Designing a nanobody against the bacterial toxin RelG

Target, RelG: MAQTPYHVKIAPAAQRHIRALPAKNQKTIIKLIEALAINPRPPGVTKIEGMTGLYSEDVNHHRLIYKVEEQEVLLLMVK

Starting nanobody, numbered sequentially along the chain: QVKLQESGGGLVQPGESLTLSCAVSVRLDNFLRQGWYRQAPGKQREMVASIILFFLIEYLDSVKGRFTVSRDNTKNTVKLQMNSLKPEDTAIYYCNASRPGNGGWEDYWGQGTQVTVSS

Here is the predicted structure of the unmutated complex.
């Protein structure tokens, strides 16, 4: 069954967080965001209780906080 | 069906400017990357300017400070402002947009527009 990719949006705070990263780390985060567009609920992702569609994903000492609704992924933060 | 159409190429003298424009048939926010590549005769196609994730911009080192890429989401256009043109900028310039698809990355290309800078 083919999956339709999700539409990606990046909140202003997340944009600032990504801009502040070294270029090597930016490339890693870009690849992760692109992968979330294909599958926003990868194995091992943490669902954040108390809010529908809120998830946390850890990669290489960074944490992405994002929201998934229908066919949209909204990246809220990069820690 | 995604279609990309370039315009604005031509013949100019060294030091002059050109603005390339790319009309995209769907909303630009459908793509995670969009920008410009170029190919000179006998050379490989190379990235010139790229907009990534709506806000990050990368340039080929040799065009930094001279070229500026931008987009207009209202008009679904991607533009390349080329200033201080040099003979080595002579190439066919291609608009590109890409996104994840069901079978991997989907890349869409225009037909190209010729830019010639006389020596």
């Amino acid at each position: 069954m083919a999956q339709t990719p999700y539409h990606v949006k990046i909140a202003p705070a997340a944009q600032r967080h990504i801009r502040a990263l070294p270029a090597k780390n930016q490339k890693t985060i870009i690849k992760l965001i692109e992968a979330l567009a294909i599958n926003p609920r990868p194995p091992g992702v943490t669902k954040i209780e108390g809010m529908t569609g809120l998830y946390s994903e850890d990669v290489n000492h960074h944490r992405l906080i994002y929201k998934v609704e229908e066919q949209e992924v909204l990246l809220l933060m990069v820690k | 069906q995604v279609k990309l159409q370039e315009s604005g190429g031509g013949l100019v003298q060294p030091g002059e400017s050109l603005t390339l424009s790319c009309a995209v048939s769907v909303r630009l926010d459908n793509f995670l990357r969009q920008g410009w590549y170029r190919q000179a005769p006998g050379k490989q196609r190379e990235m010139v300017a790229s907009i990534i994730l709506f806000f990050l911009i990368e340039y080929l080192d040799s065009v930094k400070g001279r070229f500026t890429v931008s987009r207009d989401n209202t008009k679904n256009t991607v533009k390349l402002q080329m200033n201080s043109l040099k003979p080595e900028d002579t190439a066919i310039y291609y608009c590109n947009a890409s996104r994840p698809g069901n079978g991997g990355w989907e890349d869409y290309w225009g037909q190209g527009t010729q830019v010639t800078v006389s020596s």

All structures and outcomes here come from computation, not measurement.

1. Q: The binder's CDR2 residue L53 touches target I10, I30 and I33, while its F55 lies against target I10, Q15, I18 and R19. Does L53I+F55D cost us any predicted binding?

A: Yes, a great deal, so the starting design stays. The variant cannot be placed reliably on RelG. A charged aspartate probably suits the hydrophobic target residues I10 and I18 poorly, though either substitution could contribute.

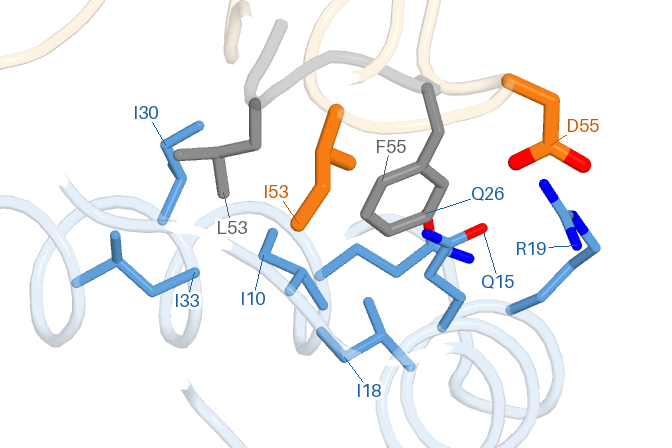
L53I+F55D near target I10, I18, I30 and I33, with old side chains gray, new ones orange and target residues blue. Dashes in these pictures mark polar contacts in a single prediction; some don't hold up in repeat predictions, and the text doesn't count them.

2. Q: Binder L32, in CDR1, rests against target V8 and E34. Is L32I predicted to be affinity-enhancing, affinity-reducing or affinity-neutral?

A: Affinity-reducing in the prediction, so L32 stays. The variant's position on the target is uncertain. Isoleucine is just as greasy but branches nearer the backbone, which suggests that shape matters here.

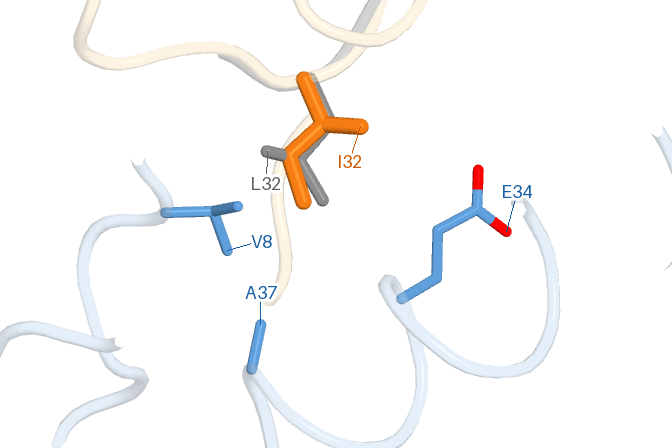
L32I beside target V8, E34 and A37.

3. Q: Binder N30 grazes target H7, and binder S98, in CDR3, makes no lasting contact. Is N30R+S98A predicted to improve on the starting design?

A: Yes, an improvement, and both substitutions carry forward. R30 lies against target H7, while A98 still lacks a partner. Binder P100 gains contact with target A37, and binder R33 comes near the similarly charged target K31. Arginine's longer reach may help, but the two substitutions' effects cannot be separated.

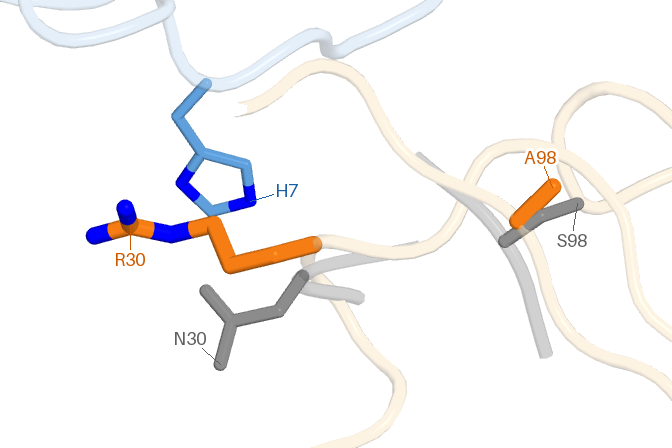
N30R+S98A, shown with target H7.

4. Q: Binder E58 forms a salt bridge with target K27, and binder W105 leans on target E34. Does E58W+W105K cost us any predicted binding?

A: No cost; predicted binding roughly holds, and the best design so far is unchanged. Neither new residue keeps a stable contact. Binder P100 loses target P5, and binder R33 no longer sits near target K31. Either the old contacts matter little, or gains and losses cancel.

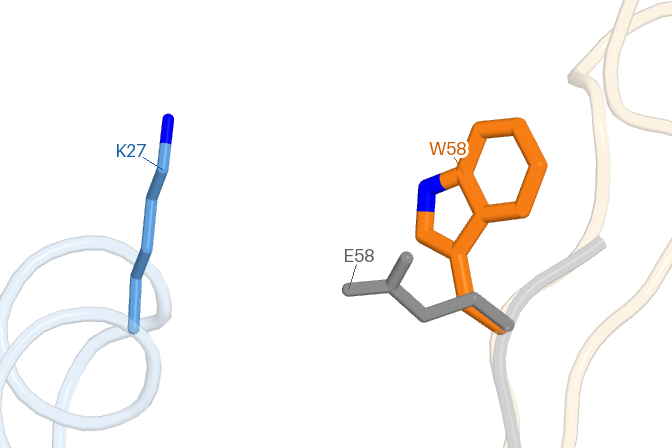
E58W, shown with target K27.

5. Q: Binder D29 has a backbone hydrogen bond with target H7, which binder R30 also touches. How should we categorise the predicted effect of D29S+R30S on affinity?

A: Affinity-reducing in the model, so the pair is dropped. Neither serine engages the target consistently. Losing hold of the target strand at H7 is the likely cause, with each position's share unknown.

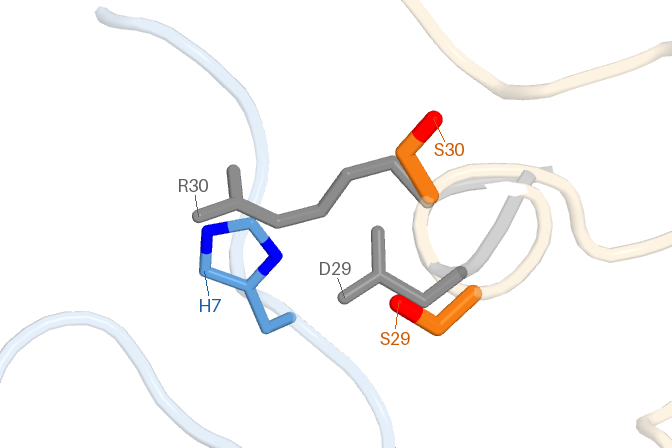
D29S+R30S, shown with target H7.

6. Q: Binder F55 spans target I10, on a strand, and Q15, I18 and R19, on a helix. Is F55V predicted to improve on the best design so far?

A: No, a large step backward, and F55 stays. No dependable bound arrangement emerges. Valine is hydrophobic but probably too short to fill the space the ring occupies.

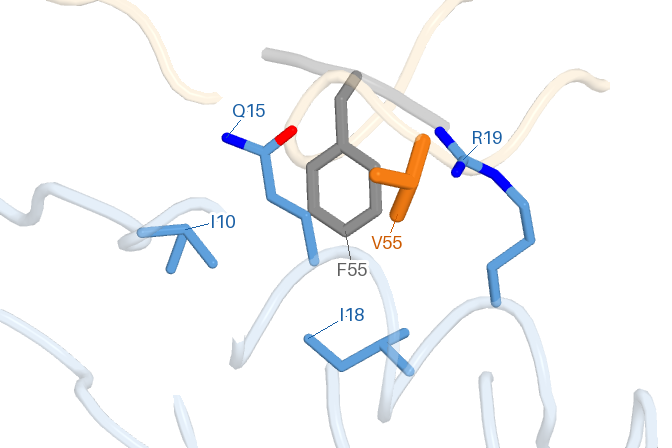
F55V with target I10, Q15, I18 and R19.

7. Q: Does F55L, at the same binder position against target I10, Q15, I18 and R19, cost us any predicted binding?

A: Yes, the predicted loss is large, and F55 stays. Again the binder's placement is unresolved. Since even the larger leucine cannot stand in, the site seems to need a flat ring as well as hydrophobicity.

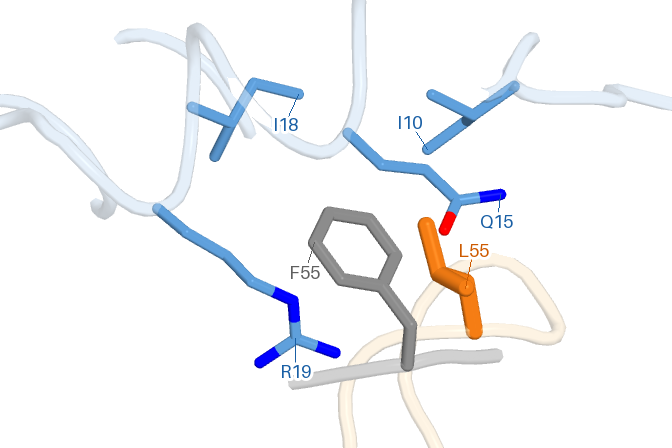
F55L with target I10, Q15, I18 and R19.

8. Q: In the best design so far, L53 touches target I30 and I33, and F55 meets target I10, Q15, I18 and R19. Is L53Y+F55L expected to enhance, reduce or preserve affinity?

A: It is predicted to be strongly affinity-reducing and is discarded. The complex is too uncertain to read contacts from. F55L alone does comparable harm, so this round says little about tyrosine at 53.

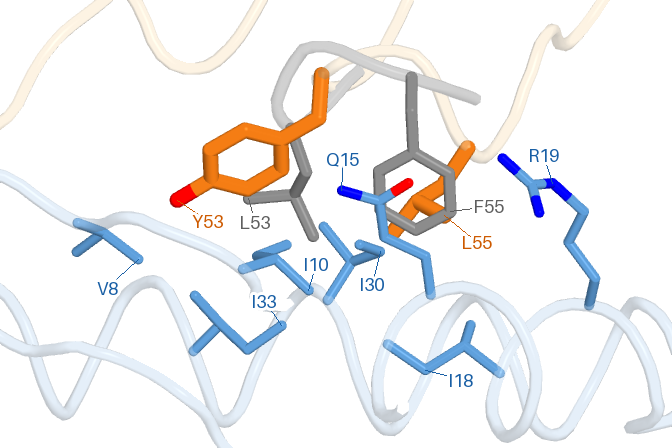
L53Y+F55L with target I10, I18, I30 and I33.

9. Q: Binder D29 makes its backbone hydrogen bond with target H7, and binder L53 contacts target I30 and I33. Is D29F+L53I predicted to be an improvement?

A: No, a step backward, and neither is kept. F29 rests on target H7 without the hydrogen bond, I53 touches target I10, I30 and I33, and binder R33 parts from target K31. The missing bond or isoleucine's different branching may outweigh the added packing.

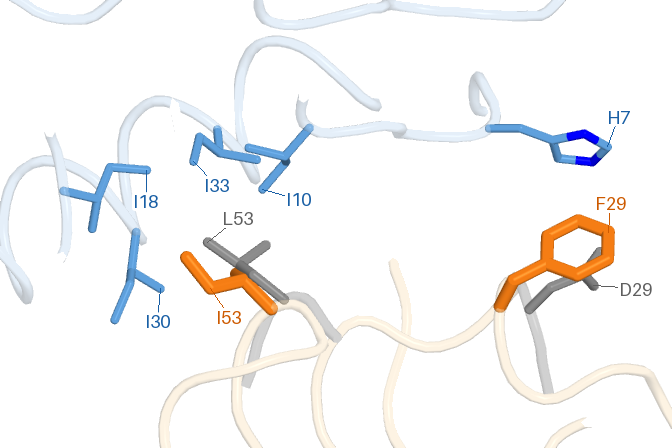
D29F+L53I with target H7, I10, I30 and I33.

10. Q: Binder R30 lies against target H7, and binder L56 against target I18 and I30. Does R30H+L56M cost us any predicted binding?

A: Yes, much predicted binding is lost, so both are dropped. H30 only brushes target H7, while M56 keeps leucine's partners. Binder D29 loses its hydrogen bond to target H7, and binder R33 leaves target K31. A looser CDR1 or methionine's greater flexibility could be responsible.

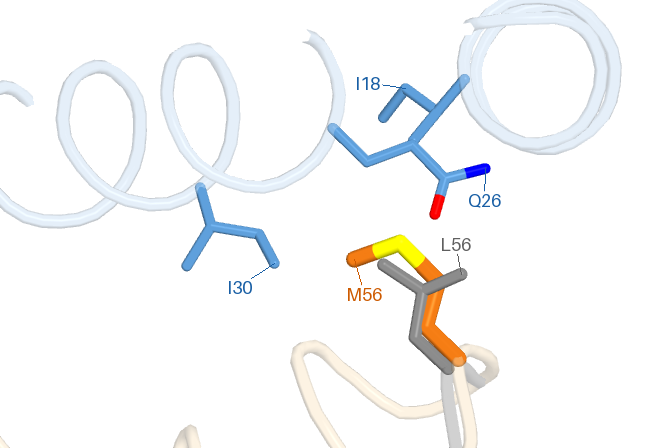
L56M with target I18, Q26 and I30.

11. Q: Binder F54 covers target V8 and I10, and binder G101 skims target Q3 and P5. Is F54Y+G101E predicted to be affinity-enhancing, affinity-reducing or affinity-neutral?

A: Strongly affinity-reducing, as computed, and it is set aside. Y54 touches target K9 and I10 and hydrogen-bonds to the latter's backbone, but leaves target V8. E101 finds no stable partner, and binder R30 and P100 lose target H7 and A37, respectively. Accommodating the hydroxyl may shift the binder, although the glutamate could also be at fault.

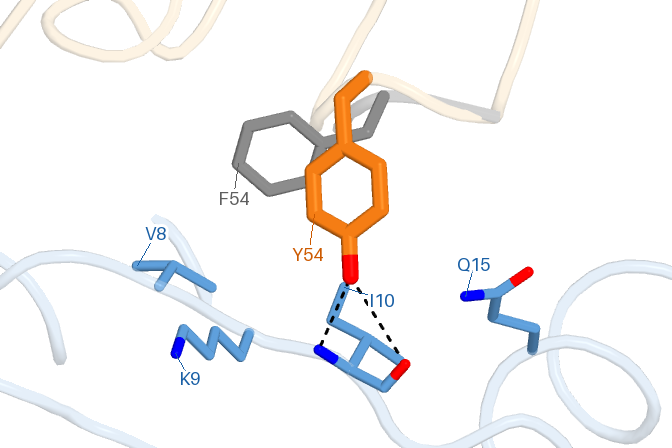
F54Y with target V8, K9, I10 and Q15.

12. Q: Binder F55 sits against target I10, Q15, I18 and R19, and binder E58 pairs with target K27. Is F55Y+E58L predicted to improve on the best design so far?

A: No, a large step backward, and neither is adopted. The variant has no trustworthy placement. Because round 4 tolerates losing the salt bridge, suspicion falls on tyrosine's polar hydroxyl in a greasy site, though that substitution is not isolated.

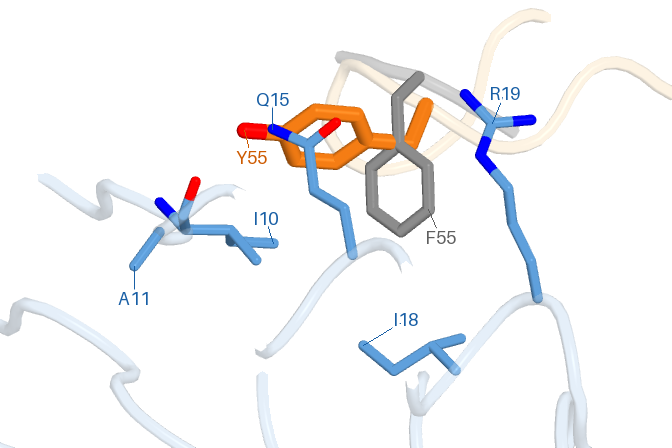
F55Y overlaid on the earlier design's pose, with target I10, A11, Q15, I18 and R19.

13. Q: Binder N102, in CDR3, touches target A2. Does N102Y cost us any predicted binding?

A: No cost; predicted binding is about the same, and N102 stays. The tyrosine lies along target Q3, T4 and P5. This end of the target chain may be too mobile for extra contact to pay.

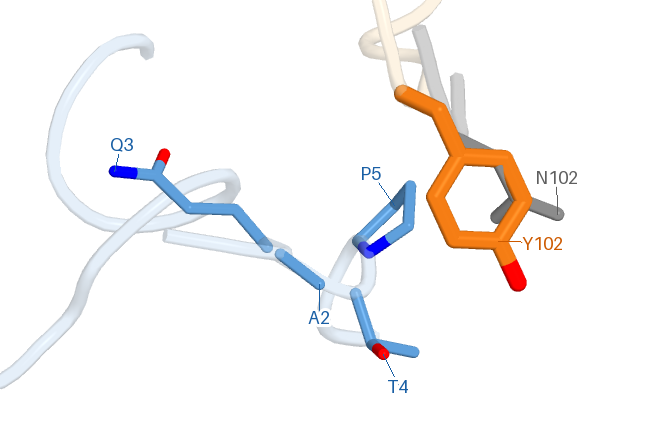
N102Y with target A2, Q3, T4 and P5.

14. Q: Binder F55 contacts target I10, Q15, I18 and R19, whereas binder E106 has no regular partner. How should we categorise the expected effect of F55V+E106Y?

A: Strongly affinity-reducing in the prediction, so the pair is rejected. Its bound position remains unsettled. F55V is damaging enough alone to explain this, leaving the effect of E106Y unknown.

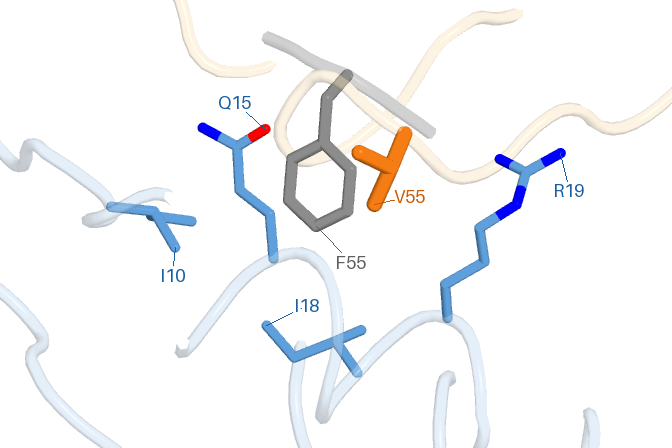
F55V with target I10, Q15, I18 and R19.

15. Q: Binder L56 touches target I18 and I30, and binder N102 touches target A2. Is L56W+N102L predicted to be an improvement?

A: No, a large step backward, and both are dropped. W56 adds target R19 and Q26 to its partners, while L102 still meets target A2. Binder F55 trades target I18 for I30, binder L53 gains target E34, and binder P100 loses target A37. The bulky tryptophan plausibly crowds F55 out of place, though N102L may contribute.

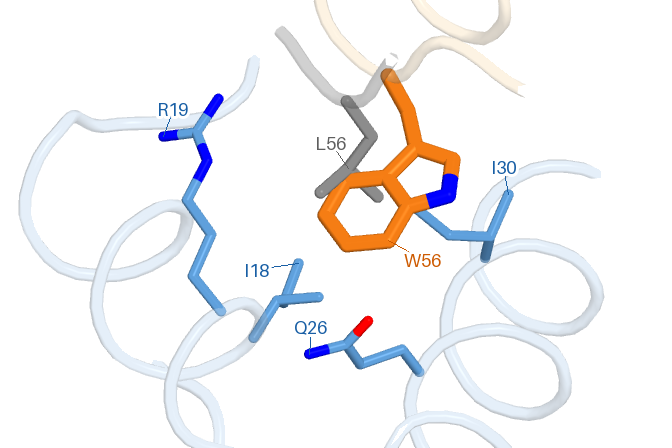
L56W with target I18, R19, Q26 and I30.

16. Q: Binder W105, in CDR3, rests on target E34. Does W105R cost us any predicted binding?

A: No, it gains predicted binding and carries forward. R105 makes no persistent contact. Binder P100 gains target E34 and loses P5, and binder R33 moves clear of target K31. Removing the large ring may let CDR3 settle, and positive charge may suit the acidic target E34, but the contacts give no firm explanation. Any similar benefit from lysine in round 4 could have been offset by E58W.

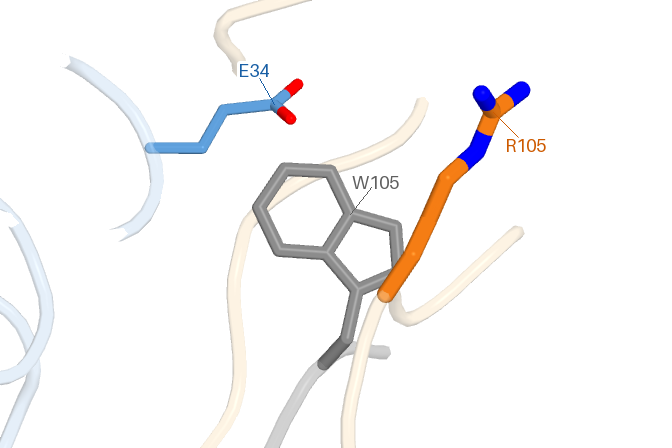
W105R, shown with target E34.

17. Q: Binder R30 contacts target H7, and binder I52 contacts target I30. Is R30L+I52Y predicted to be affinity-enhancing, affinity-reducing or affinity-neutral?

A: Affinity-enhancing in the model, and both are kept. L30 only grazes target H7, while Y52 retains target I30 and reaches K27. Binder L56 also gains target Q26. Broader coverage of the target helix by the tyrosine ring is a plausible reason, though neither substitution is tested alone.

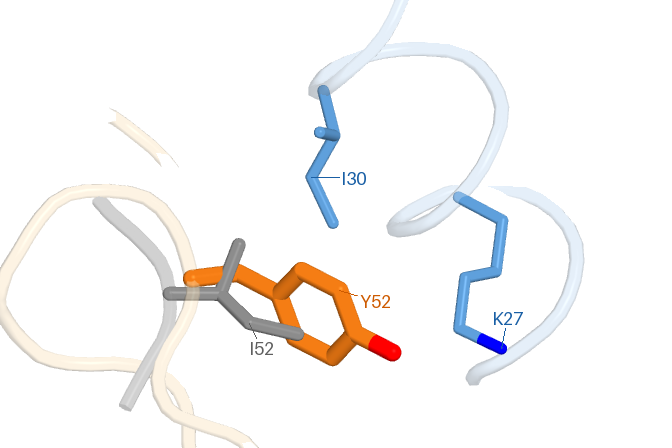
I52Y with target K27 and I30.

The best design overall carries N30L+I52Y+S98A+W105R. It is predicted to bind far better than the start, and its interface is modelled with confidence.

Final nanobody: QVKLQESGGGLVQPGESLTLSCAVSVRLDLFLRQGWYRQAPGKQREMVASIYLFFLIEYLDSVKGRFTVSRDNTKNTVKLQMNSLKPEDTAIYYCNAARPGNGGREDYWGQGTQVTVSS

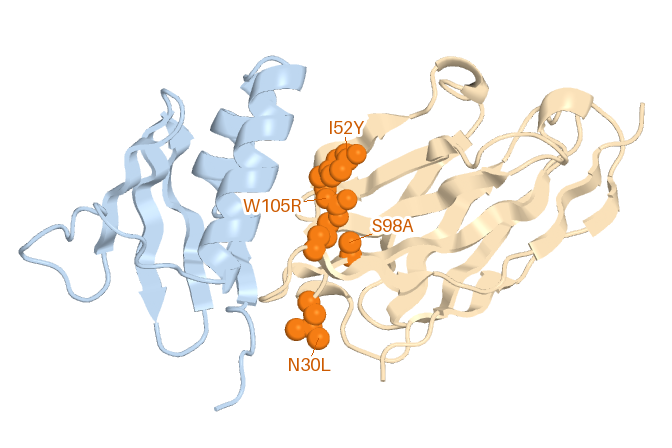
The final complex, with the target pale blue, the binder pale orange and side chains that differ from the start as orange spheres.

The predictions favor a binder whose CDR2 covers the hydrophobic surface formed by target V8, I10, I18, I30 and I33. The clearest preference is for phenylalanine at binder position 55: valine and leucine each fare far worse alone, as do aspartate and tyrosine in pairs. Around it, the favored binder has aromatic Y52 and F54 and medium-sized aliphatic L53 and L56, although the evidence for these comes from paired substitutions.

In the binder's CDR1, the predictions favor leucine over isoleucine at 32 and appear to reward D29's backbone hydrogen bond with target H7, while position 30 need not be arginine. Binder R33 and E58 form salt bridges with target E34 and K27, respectively, and binder P100 rests on target E34, A37 and I38, but none is tested alone. In CDR3, arginine is preferred to tryptophan at 105, and a ring at 102 adds little.

The predictions argue against shrinking binder F55 or changing the branching of L32 and, less certainly, against polar groups at 54 or 55 and extra bulk at 56. They favor preserving the fit of this hydrophobic core over simply adding contacts.